# Tuning a helical minibinder against a bacterial glyoxalase-family protein

A tryptophan on a strand marks this site, with methionine, isoleucine and several charged residues nearby. The target is a bacterial protein of the glyoxalase/bleomycin resistance/dioxygenase family, and its partner is a three-helix minibinder of 63 residues.

Target sequence: MKRFHVHIHVEDLARNIDFYSKMFGTRPTRVESDYAKWMLDEPAVNFAISTRGHGHVGLDHLGIQVDNDADLAALKQQAQTADLALIDEGATTCCYARSDKHWVMDPQGLPWEHFRTLGSIPTFRESPDLTQASPAASSSDASPCCTPLPPASSTETKAADSACCTPLPRSKGIAIPIKQAGSGCC

Starting binder: NRDFEEVQEIAHRVATEPLSDEQLMLYIFFTRRFMDHNYDQPEEYAFAERVLAALEARYRAQQ

Computed backbone of the complex, before any changes:
């Protein structure tokens, strides 16, 4: 199955969970302190909201979620053959998920995430420097998306908790003329 | 760190290659995403900040 993916950067998670649960007629498939996801079948949508975005609130990125390596490779090869701007991020963790992905940029500066979910993780991102042999990872079907990073300083607001990921301040705000939907992950 | 290796490759490309507007926007996005994920790594963050500044300057110049 292929799903259209949407990620919206929101300020008030609880208010938006209430709104989207009503609009979709169902509760989120996954809820965390900084993240919620609806995995819908009709229409086929992976709809995510988080308080972790790339700048402004609003549309953070779009994407195509696939469920096998052949479909992901086909999307990547089509983009490469067409000479689209592409970064192959490969296997990474974000959004309480581990995934294999590449990014494609559209003419408006809207990033597209093409990804296959590989598994779930208990944190928003997994730090690449964690080498402890801990069996704390969940065996559930949820999938990692980005690597969780430890906070170096307390630059996050009180709205971001200390549990798993740090909202990142933008050092210069909006300095470029391209449209940004904010920061975040899958 | 593979993400930092990609930022280093971006640094090389911005200095040496012709780049489209979409490539510049993608590299800006990825570099900011890297900075958002690694603000607690001072040396890598500072390097990425310089790469971001170069990308933004080049993007403005191409407009």
């Amino acid at each position: 199955m292929k799903r259209f993916h949407v990620h919206i950067h929101v300020e008030d998670l609880a208010r938006n969970i209430d709104f989207y649960s009503k609009m979709f007629g169902t509760r989120p498939t996954r809820v965390e302190s900084d993240y919620a996801k609806w995995m819908l079948d009709e229409p086929a949508v992976n709809f995510a909201i988080s308080t972790r975005g790339h700048g402004h609130v609003g549309l953070d990125h779009l994407g195509i979620q696939v469920d096998n390596d052949a479909d992901l490779a086909a999307l990547k090869q089509q983009a490469q053959t067409a000479d689209l701007a592409l970064i192959d991020e490969g296997a990474t963790t974000c959004c309480y998920a581990r995934s294999d992905k590449h990014w494609v940029m559209d003419p408006q500066g809207l990033p597209w995430e093409h990804f296959r979910t590989l598994g779930s993780i208990p944190t928003f991102r997994e730090s690449p420097d964690l080498t402890q042999a801990s069996p704390a990872a969940s065996s559930s079907d949820a999938s990692p998306c980005c690597t969780p990073l430890p906070p170096a300083s307390s630059t996050e607001t009180k709205a971001a908790d200390s549990a798993c990921c740090t909202p990142l301040p933008r050092s210069k705000g909006i300095a470029i003329p391209i449209k940004q939907a904010g920061s975040g992950c899958c | 760190n593979r993400d930092f290796e990609e930022v280093q490759e971006i640094a090389h490309r911005v200095a040496t290659e012709p780049l489209s507007d979409e490539q510049l926007m993608l590299y800006i996005f990825f570099t900011r995403r890297f900075m958002d994920h690694n603000y607690d790594q001072p040396e890598e963050y500072a390097f990425a900040e310089r790469v971001l500044a170069a990308l933004e300057a080049r993007y403005r110049a191409q407009q």

All structures, and the effect of each replacement, are computed rather than measured. Each mutant is built on the running best, initially the starting binder, and compared with it.

## I28Y

Q: How would binding shift if the binder took on I28Y?

A: It would probably not shift. Isoleucine and tyrosine at this helix 2 position both rest against target I176, so the ring seems to fit, with some movement of the binder, but brings no advantage. It is not kept.

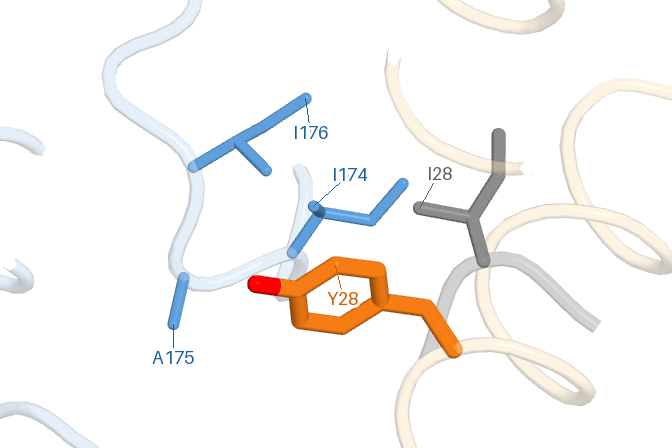
I28Y beside target I174, A175 and I176, with the old side chain gray, the new one orange and target residues blue. Here and below, any dashes link polar atoms that lie close in one sampled model; only those that persist from model to model count as bonds in the text.

## R2K/D40A/E56T

Q: Is the R2K/D40A/E56T mutant worse at binding than the running best?

A: Yes, it is predicted to be worse. Binder E56 in helix 3 lies against target I176, whereas threonine only grazes target Q108, and the binder sits differently. R2K loses a faint touch on target E89 and G90, while loop position 40 has no stable partner either way. The lost helix 3 contact may matter, but its effect is not isolated. All three are dropped.

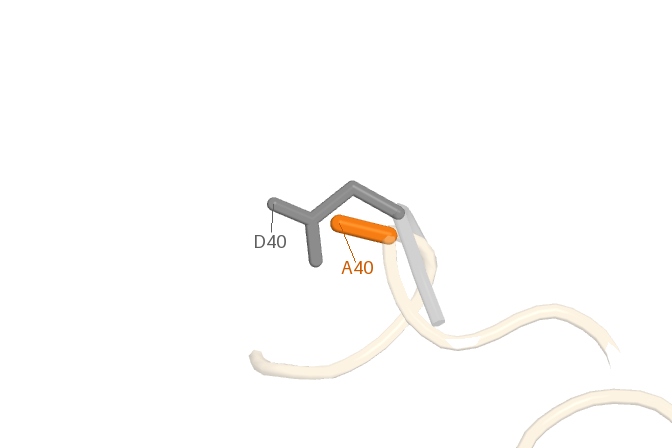
D40A, with the old binder laid onto the new pose and no target residue near enough to draw.

## D3N/L26R/F30V

Q: Is D3N/L26R/F30V likely to strengthen binding?

A: No, it probably weakens it greatly. In the running best, binder L26 nestles among target A85, L86, I87 and M105, binder F30 covers target I87 and E89, and binder D3 lies near that same glutamate. The mutant cannot be placed reliably and is discarded. Putting a charge into a nonpolar patch while shrinking the neighboring ring plausibly outweighs any repulsion that D3N relieves.

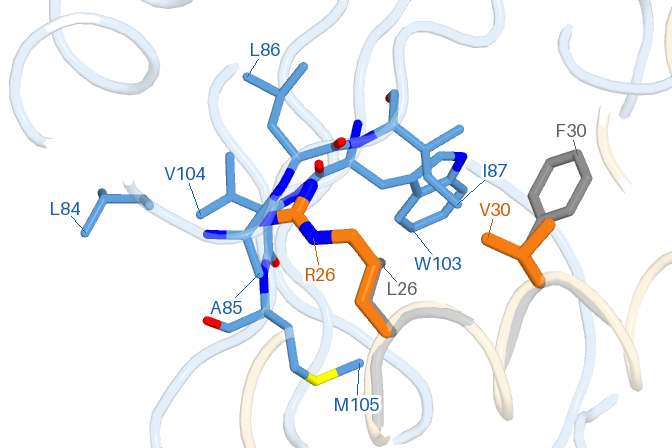
L26R/F30V laid onto the earlier pose, near target A85, L86, I87, W103 and M105.

## D3T/E22D/E49S

Q: The D3T/E22D/E49S mutant and the running best bind about equally: true or false?

A: True, they are predicted to be about equal. D3T trades a like-charge encounter with target E89 for hydrogen bonds to target E89 and T92. E22D loosens the contact with target P107, and position 49 stays off the interface. Binder R33 also loses its salt bridge to target E89, so gains and losses may cancel. Nothing carries forward.

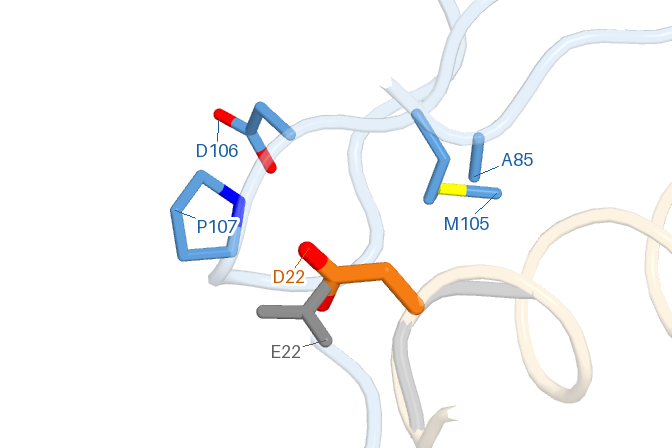
E22D near target A85, M105, D106 and P107, with the old binder laid onto the new pose.

## M25I/I28V/Y39L

Q: What would M25I/I28V/Y39L do to binding?

A: It would likely weaken it. Binder M25 in helix 2 reaches target M105, P107, Q108, G109 and I178, but the shorter, branched isoleucine keeps only M105. I28V retreats from target I176, and loop position 39 has no lasting contact before or after. Lost reach is a reasonable explanation, and the running best stands.

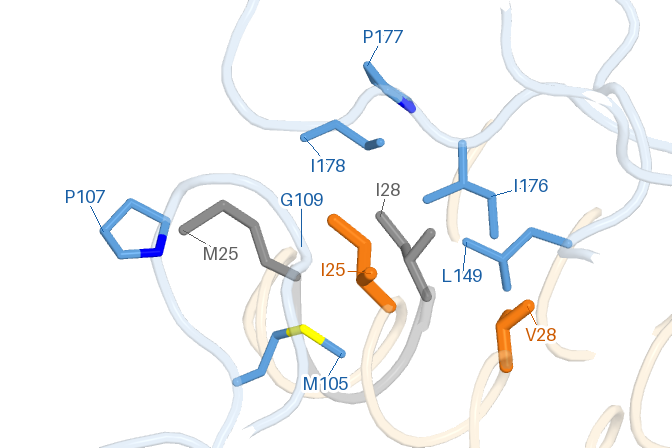
M25I/I28V with target M105, P107, G109, I176 and I178.

## E22F/N38F/D40V

Q: Does E22F/N38F/D40V bind worse than the running best?

A: Yes, far worse in the prediction. Binder E22 originally leans on target P107, while binder loop residues N38 and D40 have no stable partners. All three become hydrophobic, and no dependable pose emerges, so contacts cannot identify the cause. The mutant is set aside.

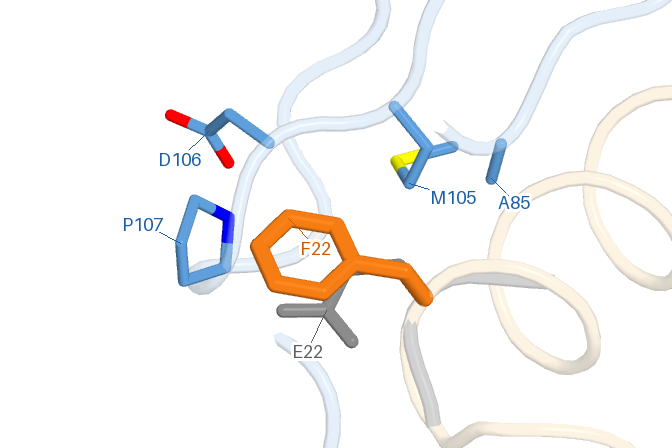
E22F laid onto the earlier pose, beside target A85, M105, D106 and P107.

## E22D/R32E/Y59T

Q: Is E22D/R32E/Y59T likely to tighten binding?

A: No, it is probably neutral. Aspartate at binder position 22 again only skims the region around target P107. R32E gives up target I176 and brushes target H54, while position 59 remains out of steady contact. The design apparently tolerates even a charge reversal at 32, but none of these is adopted.

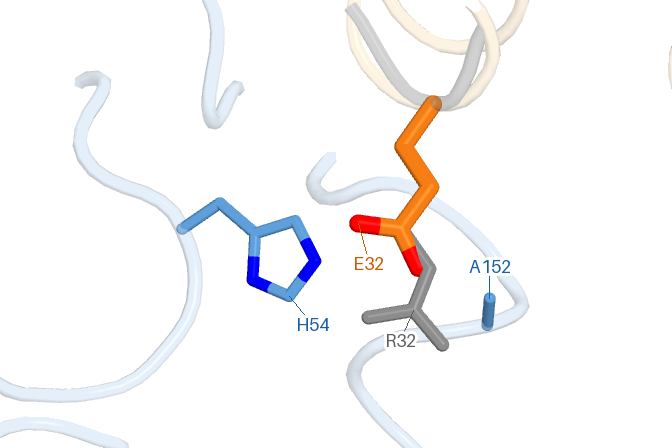
R32E near target H54 and A152, with the old binder laid onto the new pose.

## R2D/H37I/Y59W

Q: True or false: R2D/H37I/Y59W binds about as well as the running best?

A: False; the mutant is predicted to bind better. Binder H37, at the end of helix 2, touches and hydrogen-bonds to target R125, whereas isoleucine bonds to it through the backbone. Position 2 stays at the fringe near target E89, and W59 finds no steady partner. As the pose shifts, binder F30 gains target W103 and binder D3 settles against target E89. This added packing may explain the gain, though no single replacement can claim it. The mutant becomes the running best.

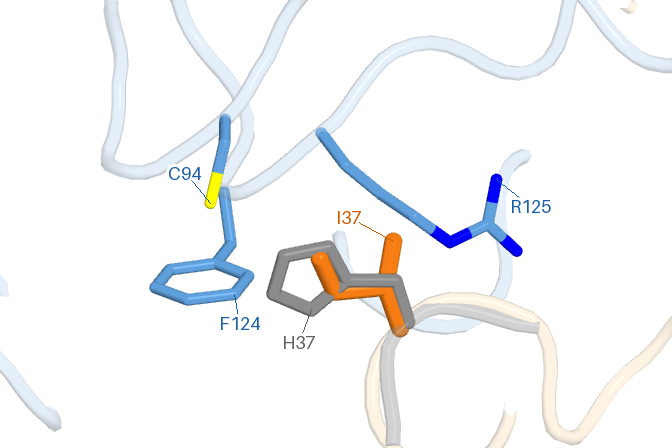
H37I with target C94, F124 and R125, the old binder laid onto the new pose.

## I10R

Q: How would binding respond to I10R?

A: It would likely weaken sharply. Binder I10 in helix 1 hardly reaches target I87, so direct contact explains little, and the mutant has no reliable placement. Arginine might disturb the binder's own packing or bring charge too near the nonpolar patch. Isoleucine stays.

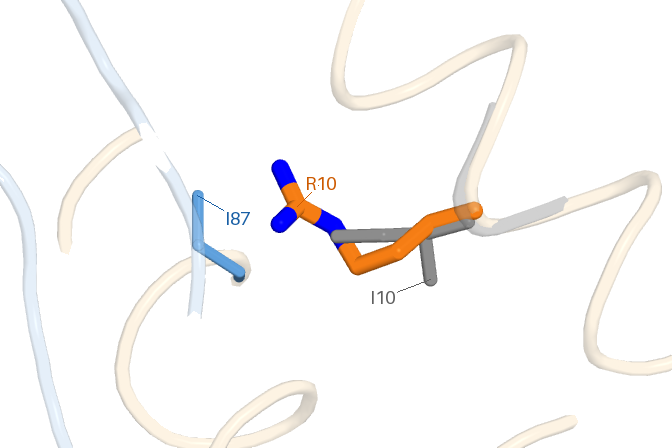
I10R laid onto the earlier pose, near target I87.

## E6I

Q: Is the E6I mutant a poorer binder than the running best?

A: No, it is predicted to be better. Both side chains at this helix 1 position lie against target I87, but isoleucine offers a hydrocarbon surface where glutamate brought a charge. That closer chemical match probably accounts for the gain, even though binder R33 loses contact with target H54 as the pose adjusts. E6I joins the running best.

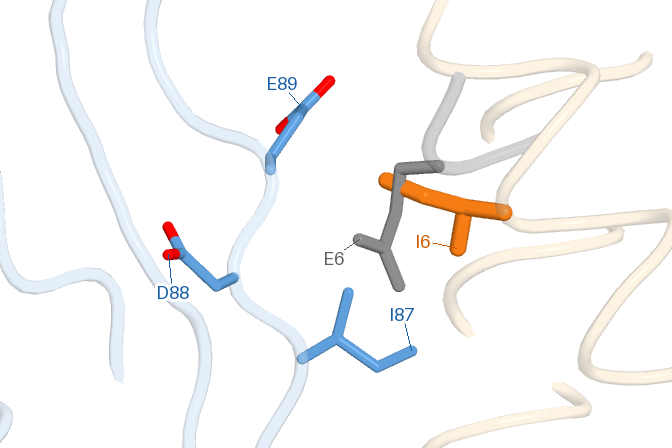
E6I beside target I87, D88 and E89.

## E22K

Q: Is E22K likely to strengthen binding?

A: No, it probably weakens it severely. Binder E22 rests on target M105 and P107, whereas lysine only grazes target A85 and M105, and binder Q23 loses its hold on A85. Since the mutants carrying aspartate here held level with similarly faint contacts, charge seems more important than packing, although no salt bridge appears. Glutamate is retained.

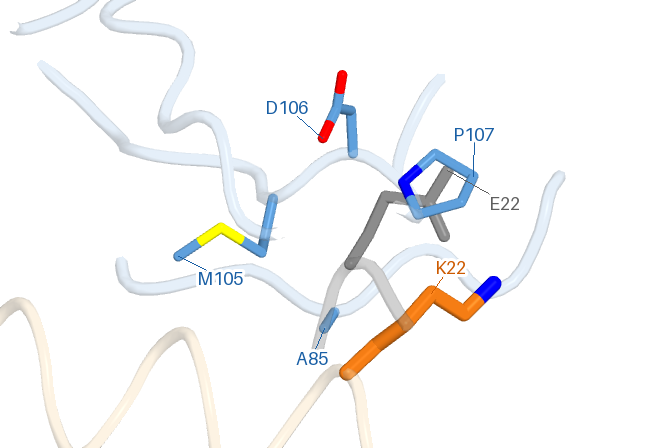
E22K with target A85, M105, D106 and P107.

## R32L

Q: R32L leaves binding about where it is: true or false?

A: True, as modelled. Binder R32 has no stable target contact in the running best, and leucine picks up target I176 without benefit. As with I28Y, contact with this part of the target seems to offer little reward. The running best is unchanged.

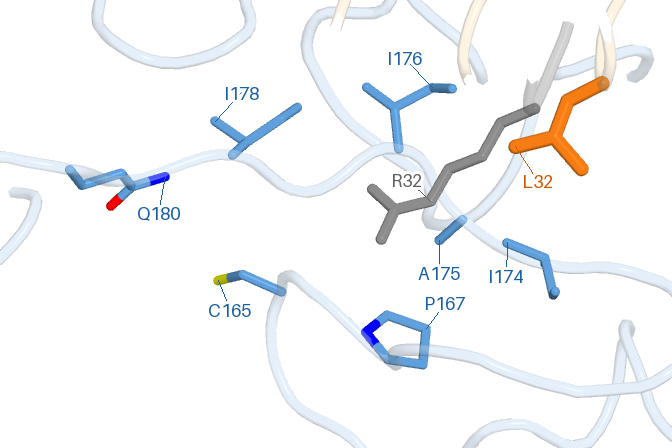
R32L near target I174, A175, I176 and I178.

## F29L/F30Y/R33W

Q: How would binding change with F29L/F30Y/R33W?

A: It would likely weaken. In the running best, all three helix 2 residues touch target W103, and binder R33 forms a salt bridge with target E89. The mutant docks differently: its L29 still meets W103, but Y30 moves to target I176 and W33 to target R125 and K172. These new contacts apparently cannot make up for the aromatic cluster and charge pair, and the set is dropped.

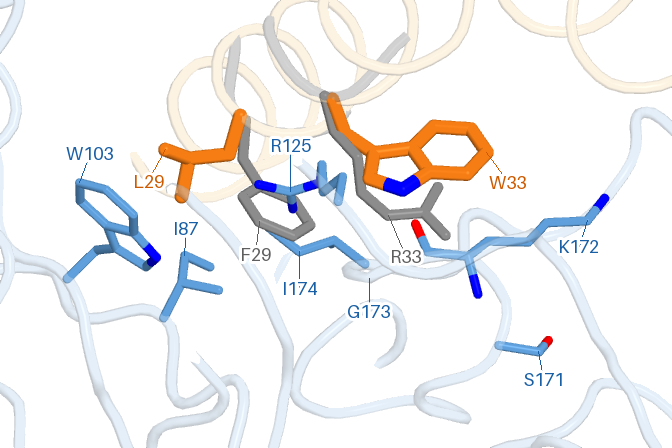
F29L/R33W with target I87, W103, R125, K172 and I174, the old binder laid onto the new pose.

## D3A/D36P/E56D

Q: Is D3A/D36P/E56D worse at binding than the running best?

A: Yes, it is expected to be worse. D3A loses target E89, D36P exchanges target S183 for L168, and E56D just brushes target I176. Binder F30 also parts from target W103, binder I37 from target C94, and binder D40 from its salt bridge with target R125. Proline lacks the backbone amide hydrogen that helices use, so it may distort helix 2, though it is not tested alone. None is kept.

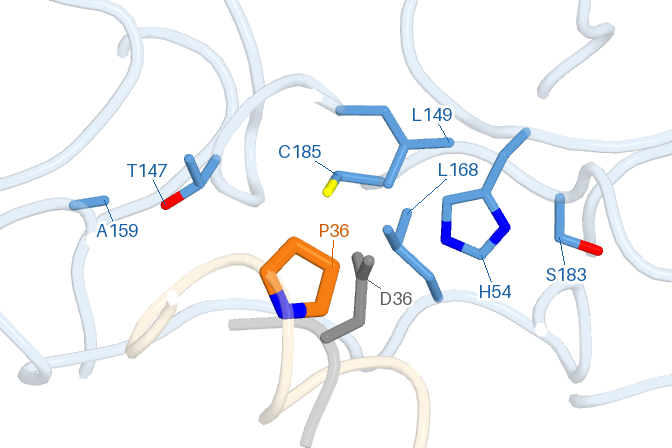
D36P with target H54, L168, S183 and C185.

## F29V/F30V/R33Y

Q: Is F29V/F30V/R33Y likely to improve binding?

A: No, it probably weakens it a great deal. All three positions lose target W103, and the salt bridge to target E89 disappears. In a different pose, binder V29 meets target I87, V30 scarcely reaches target L130, and Y33 lies against target R125 and P128. Valines are probably too small to stand in for the rings, and they also suit helices less well. The running best stands.

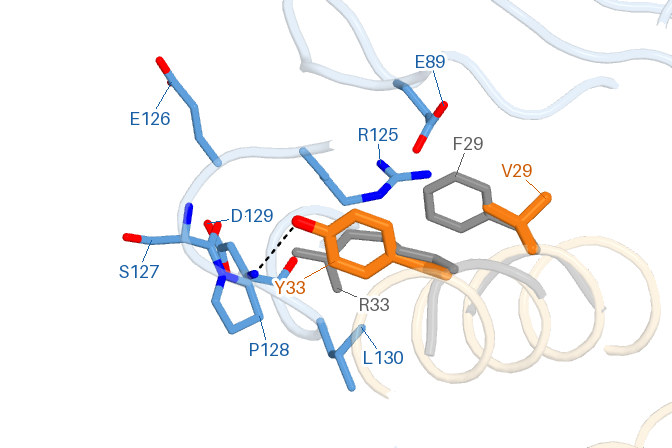
F29V/R33Y near target E89, R125, P128 and L130, with the old binder laid onto the new pose.

## R2D/E6I/H37I/Y59W

The best design overall carries these four replacements and is predicted to bind far better than the start.

Final binder: NDDFEIVQEIAHRVATEPLSDEQLMLYIFFTRRFMDINYDQPEEYAFAERVLAALEARWRAQQ

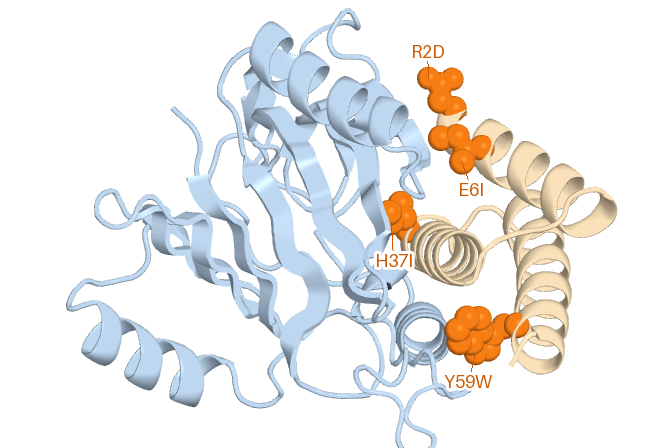
The whole final complex, with the target pale blue, the binder pale orange and side chains that differ from the start as orange spheres.

## What this target wants

The predictions favor a hydrophobic face on binder helix 2: a long M25 against target M105, L26 against the target stretch from A85 to I87, and aromatic F29 and F30 around target W103. Most of that evidence comes from combined replacements. Binder Y27 also meets target I87, as does position 6, where isoleucine is favored over glutamate on its own. Binder I37 lies against target C94 and F124.

Around this face, the favored design keeps an acidic residue at 22, pairs its R33 with target E89 and pairs its D40 with target R125. Binder positions 28 and 32 look tolerant. The predictions argue against positive charge at 10 or 22 and, less directly, against arginine at 26, smaller side chains at 25, 29 and 30, and proline within helix 2.